# Fitting a nanobody to a bacterial polymer-forming cytoskeletal protein

A small alanine, its backbone available for hydrogen bonding, marks this site on the target, a bacterial polymer-forming cytoskeletal protein. It sits in a loop, among strands that mix hydrophobic and polar side chains.

Target sequence: MAILGRKEVFGSTPIAEASSDKWNRILAGTEIKGDLISDSNIIIEGEINGNVSCAGKVHIGNSGKINGNLVCLNAEFEGAQDGELTIQNLLILRSTARIKGNIETLKLSIEEGAFFEGACVMKSPVSTTNYSQSVSFE

Starting nanobody: EVQLVESGGGLVQPGRSLTLSCAASGFTDDIYFMGWYRQAPGKQRELVAAIIINTPTEADSVKGRFTISRDNAKNSIYLQMNSLRPEDTALYYCAAKDVEDSDKTYWGQGTQVTVSS

Structure prediction before any mutation:
Amino acid sequence: MAILGRKEVFGSTPIAEASSDKWNRILAGTEIKGDLISDSNIIIEGEINGNVSCAGKVHIGNSGKINGNLVCLNAEFEGAQDGELTIQNLLILRSTARIKGNIETLKLSIEEGAFFEGACVMKSPVSTTNYSQSVSFE
Amino acid sequence: EVQLVESGGGLVQPGRSLTLSCAASGFTDDIYFMGWYRQAPGKQRELVAAIIINTPTEADSVKGRFTISRDNAKNSIYLQMNSLRPEDTALYYCAAKDVEDSDKTYWGQGTQVTVSS
Repeated sequence: MAILGRKEVFGSTPIAEASSDKWNRILAGTEIKGDLISDSNIIIEGEINGNVSCAGKVHIGNSGKINGNLVCLNAEFEGAQDGELTIQNLLILRSTARIKGNIETLKLSIEEGAFFEGACVMKSPVSTTNYSQSVSFE
Repeated sequence: EVQLVESGGGLVQPGRSLTLSCAASGFTDDIYFMGWYRQAPGKQRELVAAIIINTPTEADSVKGRFTISRDNAKNSIYLQMNSLRPEDTALYYCAAKDVEDSDKTYWGQGTQVTVSS
């Protein structure tokens, strides 16, 4: 957990961490109705009813759920999503992950036990390149 | 050499509109993020709107008033700012990220928007 150091009389580090780990954390029991936009990494352990747009990494913890679409650079799911996943690079579905909807990603890792229902489209690498799987490189 | 050039800032009265433009050059096809940030005096820079991959999103603080858009032919993004308020006063920056070095953010020089009577 990141700690936020403050000049506050209530104590500078009661529970939170002010570290530059650059993660926003939405704890279990929190519900957000609305869209999230961030250029920092996000850990979601609560419920999001809306779309999430992140320039970095998103980790959906075991108790986390997104009811909406997710767009980000990299994602790792222990929790659930109902909506579309558009991942620029790597999507990891851990054994507890429950995904309903379509996936678009460059790389996909699925652990045994993960649940996925929908279509998955693997992105092509950069369009100016040839690669061995389709005569594109990369 | 990546370059981002902003334009369109200025002094306007509350309730009026402005359109910011950002022209990008020197980028490859690997740009996955382009966005607008703003920084008011004494405040931290905040992300206002972005297009990530092909998805435009605006922050809740400006939802319904600001709209980000992209013209791929001109390699440009725009921020349409309607119903401007004094709290929108800030230096607005264009930013971009390349997937090949996603830890690096390319920044424009910024364009000042001032909303006051």

Every structure and binding outcome here is computed, not measured. Residues are numbered sequentially along each chain, without an antibody scheme.

The nanobody meets the target with its three binding loops, CDR1, CDR2 and CDR3, and part of its framework. Each variant is built from and compared with the incumbent, the best design so far.

## Around the target's Ala55 and Ser53

What happens with Y32T+A50V? In the binder, CDR1's Tyr32 hydrogen-bonds to the backbone of target Ala55 and rests against Ala55, Leu73 and Gln88, while CDR2's Ala50 grazes target Ile37. By the model, the variant is far less likely to bind. No reliable pose emerges. Threonine may be too short to replace the ring, though valine could also contribute.

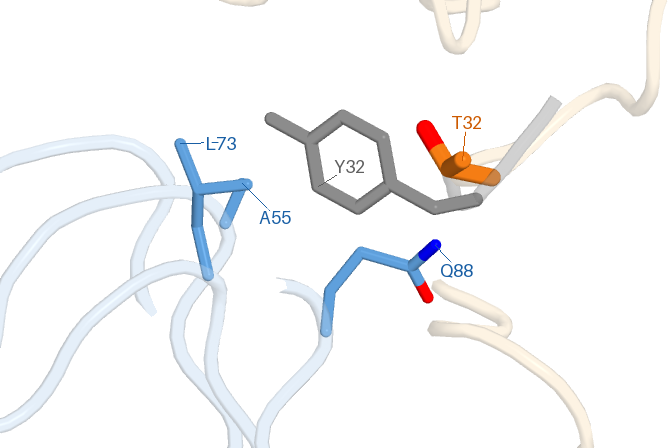
Y32T is overlaid on the earlier pose, with the old side chain gray, the new one orange, and target Ala55, Leu73 and Gln88 blue. Throughout, dashed lines are the polar contacts of just the one model drawn; a bond that most other predictions lack is treated as absent in the text.

How does Y32S+F33Y+T57Q fare? Binder Tyr32 and Phe33 both touch target Ala55, while CDR2's Thr57 contacts target Ile37 and hydrogen-bonds to Ser53. The model finds binding much less likely and cannot place the variant convincingly. Losing the ring at 32 is one possible cause among three.

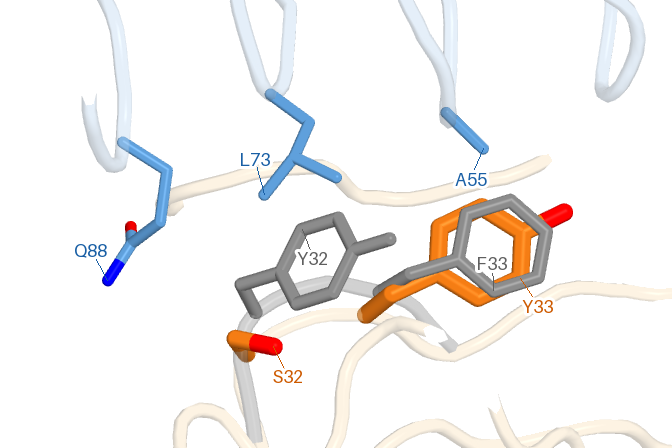
Y32S+F33Y is laid onto the earlier pose beside target Ala55, Leu73 and Gln88.

What follows from T57L+K97E, which replaces the threonine beside target Ile37 and Ser53 and the CDR3 lysine against target Ala55? Predicted binding becomes far less likely, with no dependable pose. Leucine may crowd the strands, and glutamate may be repelled by target Asp39.

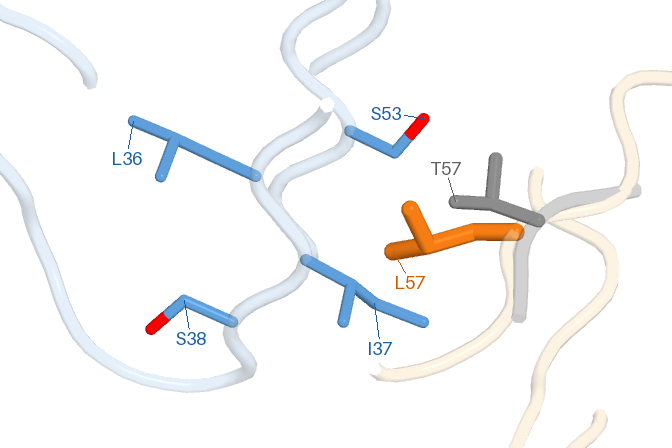
T57L appears on the earlier pose with target Leu36, Ile37, Ser38 and Ser53.

Where does D29Y+I52N lead? CDR1's Asp29 has no steady partner, whereas CDR2's Ile52 lies against target Ser53, Cys54 and Val71. This variant is much less likely to bind, according to the model. Its placement is uncertain, but polar asparagine plausibly suits that patch less than a hydrocarbon does.

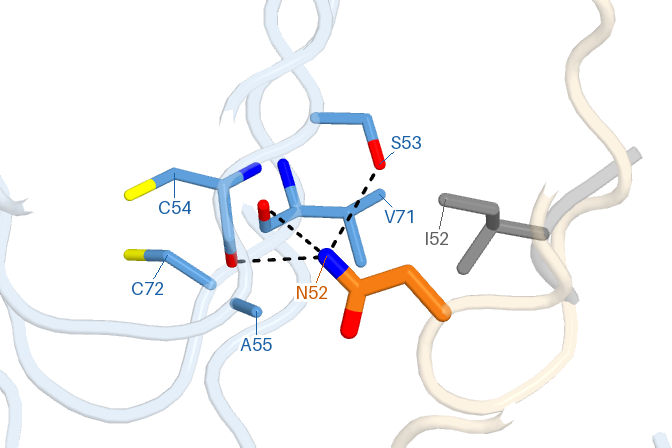
I52N is shown with target Ser53, Cys54, Ala55, Val71 and Cys72.

What about E58L+A59W in CDR2, where Glu58 makes no lasting contact and Ala59 only brushes target Ile37? The model rates binding far less likely. In a shifted pose, Trp59 leans on target Ile37 and Leu58 grazes it, but framework Leu47 loses its contact there. The added bulk seems to displace existing packing.

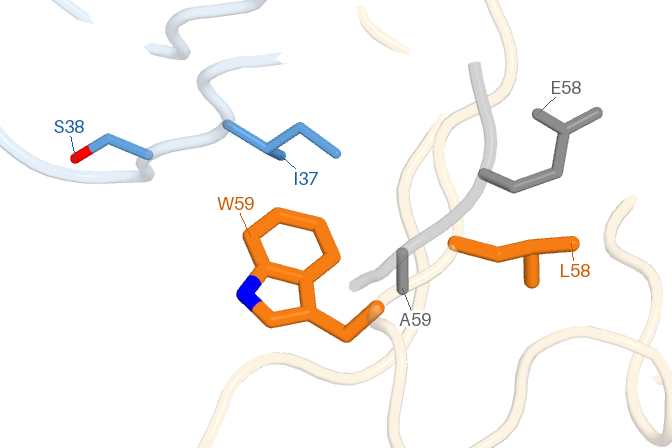
E58L+A59W is drawn beside target Ile37 and Ser38.

## CDR1, CDR3 and their neighbours

How does the interface take Y32A+F33W+S102T? Both binder aromatics contact target Ala55, and CDR3's Ser102 skims target Leu73. Binding is much less likely in the model, which settles on no clear pose. Removing one ring and enlarging the next may spoil their fit.

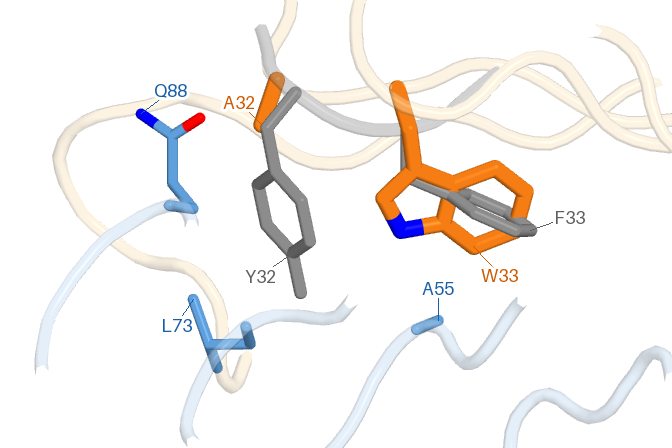
Y32A+F33W is superimposed on the earlier pose near target Ala55, Leu73 and Gln88.

What does D30E+K97R do? CDR1's Asp30 has no steady contact, and binder Lys97 rests on target Ala55. By the model, this variant is more likely to bind, and it becomes the incumbent. The pose shifts: Glu30 hydrogen-bonds to target Gln88, while Arg97 lies against target Asp39 and hydrogen-bonds to its backbone. Both replacements keep their charge and add reach, which probably brings these partners within range, though neither is tested alone.

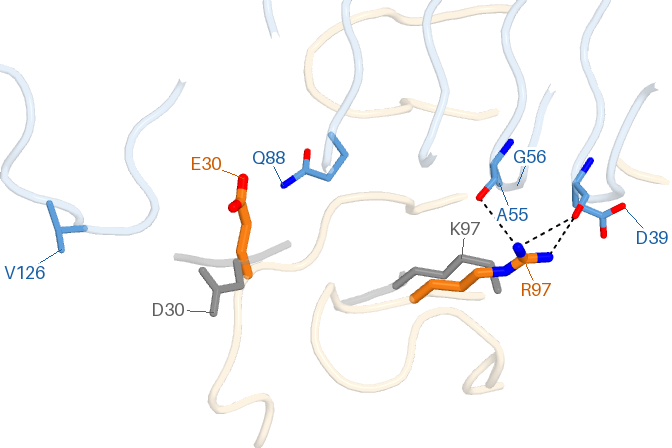
D30E+K97R is shown among target Asp39, Ala55, Gly56, Gln88 and Val126.

What comes of Y32F+R97I+S102R? Binder Tyr32 and Arg97 bond to the backbones of target Ala55 and Asp39, and Ser102 now rests on target Leu73. The prediction makes binding far less likely and offers no trustworthy pose. Neither the phenylalanine nor the isoleucine side chain can hydrogen-bond, which may matter, as may the bulk of binder Arg102.

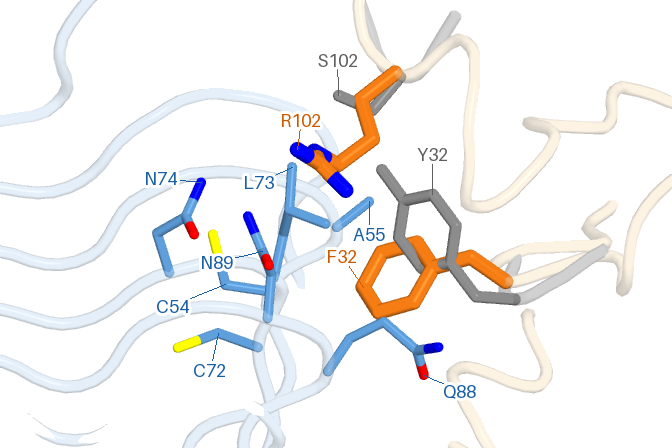
Y32F+S102R is laid onto the earlier pose near target Ala55, Leu73, Asn74 and Gln88.

And A59K+R97L, replacing the alanine that brushes target Ile37 and the arginine bonded to target Asp39? The model judges it much less likely to bind. The pose moves, leaving Lys59 just touching target Ile37 and Leu97 just touching target Ala55. Binder Ile52 and Ser102 lose contact with target Ala55 and Leu73 respectively, and binder Asp60 approaches target Asp35. Lost contacts and charge repulsion probably both contribute.

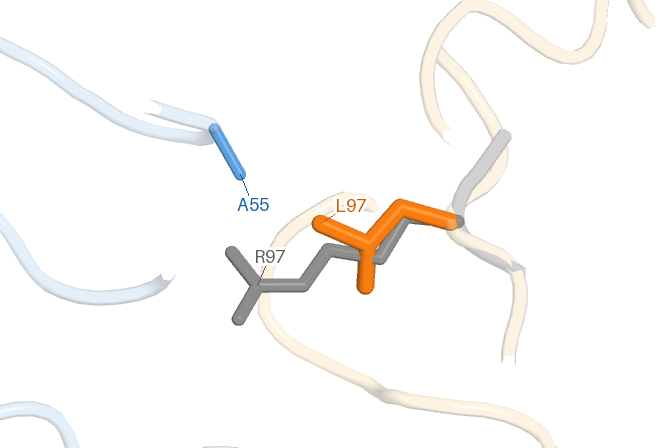
R97L appears beside target Ala55, with the old binder laid onto the new pose.

## The strands facing CDR2 and the loops around them

How does E30D+Y32R+I52L turn out? Binder Glu30 bonds to target Gln88, Tyr32 to target Ala55, and Ile52 covers target Ser53, Cys54, Ala55 and Val71. Binding is computed to be far less likely. Without a reliable pose the cause stays open, since reach, charge and branching all change together.

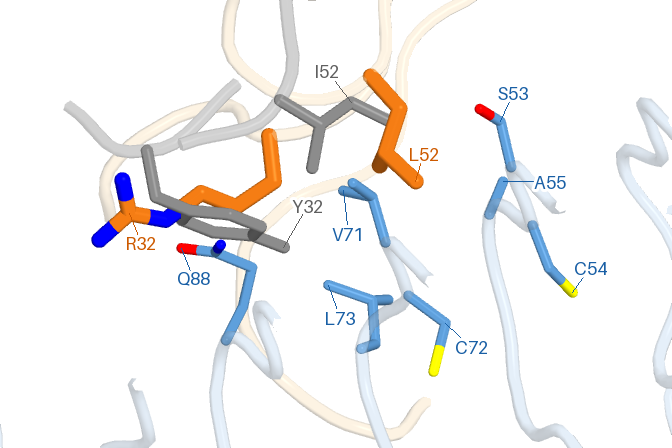
Y32R+I52L is drawn with target Ser53, Ala55, Val71, Leu73 and Gln88.

What is the effect of F33L+T57N, given that binder Phe33 touches target Ala55 and Thr57 meets target Ile37 and Ser53? By the model, the variant is much less likely to bind. It has no convincing placement. Leucine lacks the flat ring, and asparagine may fit poorly against the strands despite being polar.

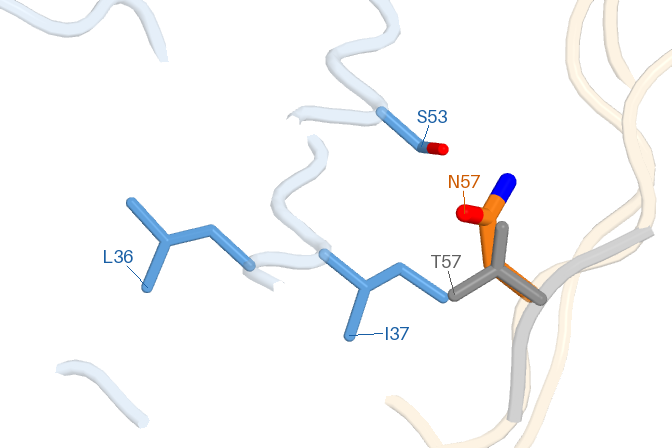
T57N is overlaid on the earlier pose beside target Leu36, Ile37 and Ser53.

Where does Y32K+I53V+A59L leave the design? Binder Tyr32 sits against target Ala55, CDR2's Ile53 contacts target Val71, Thr86, Ile87 and Gln88, and Ala59 grazes target Ile37. The model considers binding far less likely, and the pose is unresolved. The lost ring and shorter valine could each thin the packing.

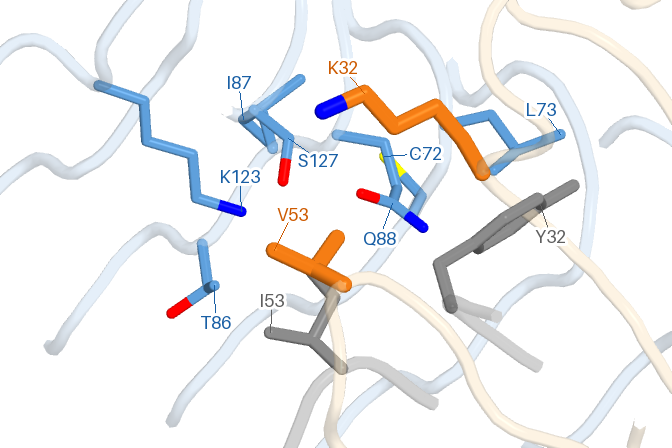
Y32K+I53V is shown with target Leu73, Thr86, Ile87 and Gln88.

What should we expect of A50I+R97V, with binder Ala50 at the edge of target Ile37 and Arg97 bonded to target Asp39? This pair is predicted to be much less likely to bind. No firm pose results. Valine cannot reproduce arginine's hydrogen bond, and isoleucine may need more room than position 50 offers.

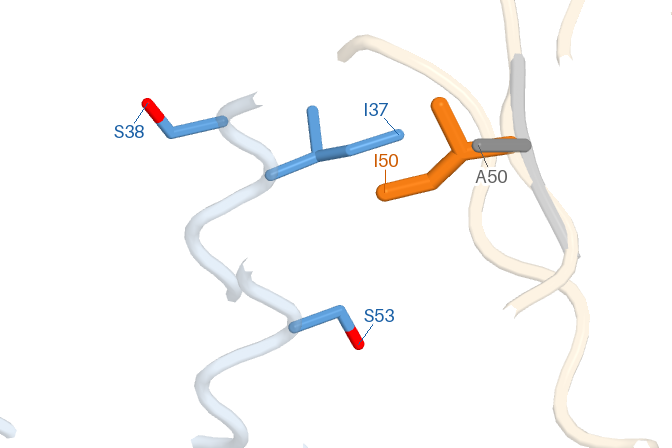
A50I appears on the earlier pose with target Ile37, Ser38 and Ser53.

How does T55V+S102P compare? CDR2's Thr55 rests on target Val71, and binder Ser102 on target Leu73. The model finds the variant more likely to bind, so both replacements carry forward. Val55 and Pro102 keep the same partners, so the contacts alone do not explain the gain. Nonpolar side chains may better match these hydrophobic partners, and proline may stiffen CDR3.

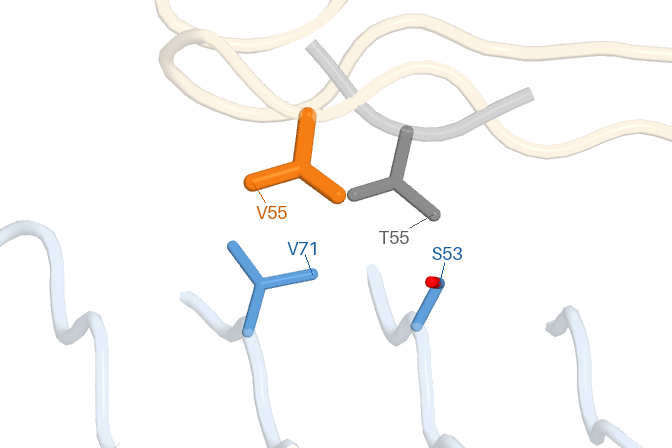
T55V is drawn beside target Ser53 and Val71.

## The rim near the target's Thr86 and Gly11

What happens with N54H+T57A+K104Y? CDR2's Asn54 and CDR3's Lys104 lack steady contacts, while binder Thr57 touches target Ile37 and bonds to Ser53. Binding becomes more likely by the model, making this the incumbent. In a shifted pose, His54 meets target Thr86 and hydrogen-bonds to target Glu104, and binder Tyr104 lies on target Gly11 and Thr13. Binder Ala57 only skims the threonine's partners, and Ile52 leaves target Ala55. The new rim contacts plausibly outweigh these losses.

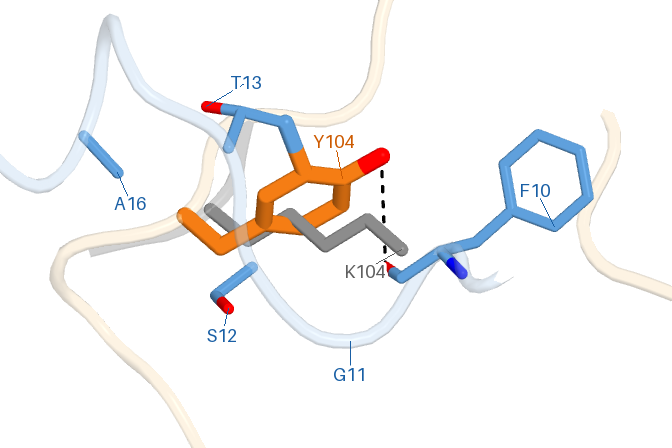
K104Y is shown with target Phe10, Gly11, Ser12, Thr13 and Ala16.

What does I53N+Y104F bring? Binder Ile53 contacts target Val71, Thr86, Ile87 and Gln88, and Tyr104 covers target Gly11 and Thr13. The variant is less likely to bind, the model indicates. As the pose shifts, Asn53 hydrogen-bonds to target Lys123 but gives up Val71 and Ile87, and Phe104 moves to target Ala18. Binder Tyr32, His54 and Asp103 lose packing against target Ala55, Thr86 and Ser20 respectively. The new bond apparently does not repay these losses.

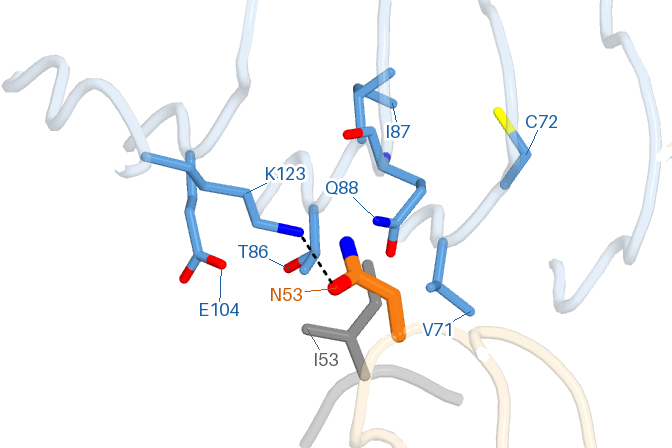
I53N is drawn among target Val71, Thr86, Ile87, Gln88 and Lys123.

## The whole interface

The best design carries D30E+N54H+T55V+T57A+K97R+S102P+K104Y and, by the model, is far more likely to bind than the starting nanobody, with a confidently predicted interface.

Its sequence: EVQLVESGGGLVQPGRSLTLSCAASGFTDEIYFMGWYRQAPGKQRELVAAIIIHVPAEADSVKGRFTISRDNAKNSIYLQMNSLRPEDTALYYCAARDVEDPDYTYWGQGTQVTVSS

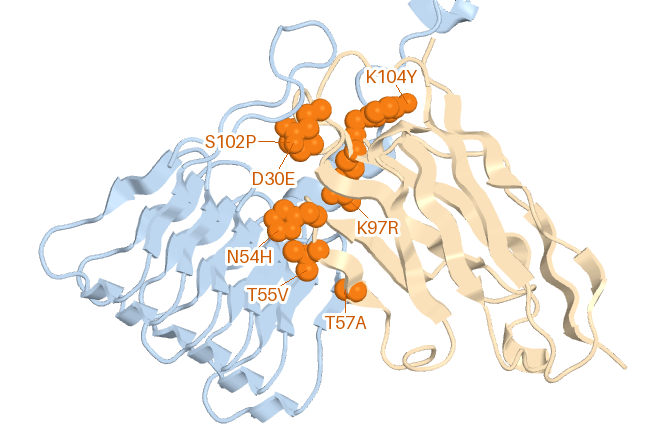
The final complex shows the target in pale blue, the binder in pale orange, and side chains that differ from the start as orange spheres.

Because replacements always come in groups, the lessons for single positions are inferences. The predictions favor binder Tyr32 and Phe33 around target Ala55, with the tyrosine bonded to its backbone. They also favor nonpolar Ile52, Ile53 and Val55 over target Val71, and Pro102 against target Leu73. Framework Tyr37 and Leu47 support this core at target Asp39 and Ile37, and framework Lys63 pairs with target Asp35.

Around the core, the predictions favor polar side chains with reach: Arg97 toward target Asp39, Glu30 toward target Gln88 and Lys123, His54 toward target Glu104, and Tyr104 over target Gly11 and Thr13. They prefer small residues at binder positions 50, 57 and 59, where even the hydrogen bond to target Ser53 is dispensable. They argue against replacing the CDR1 aromatics or binder Ile52 and Ile53, and against acidic or aliphatic side chains at binder position 97.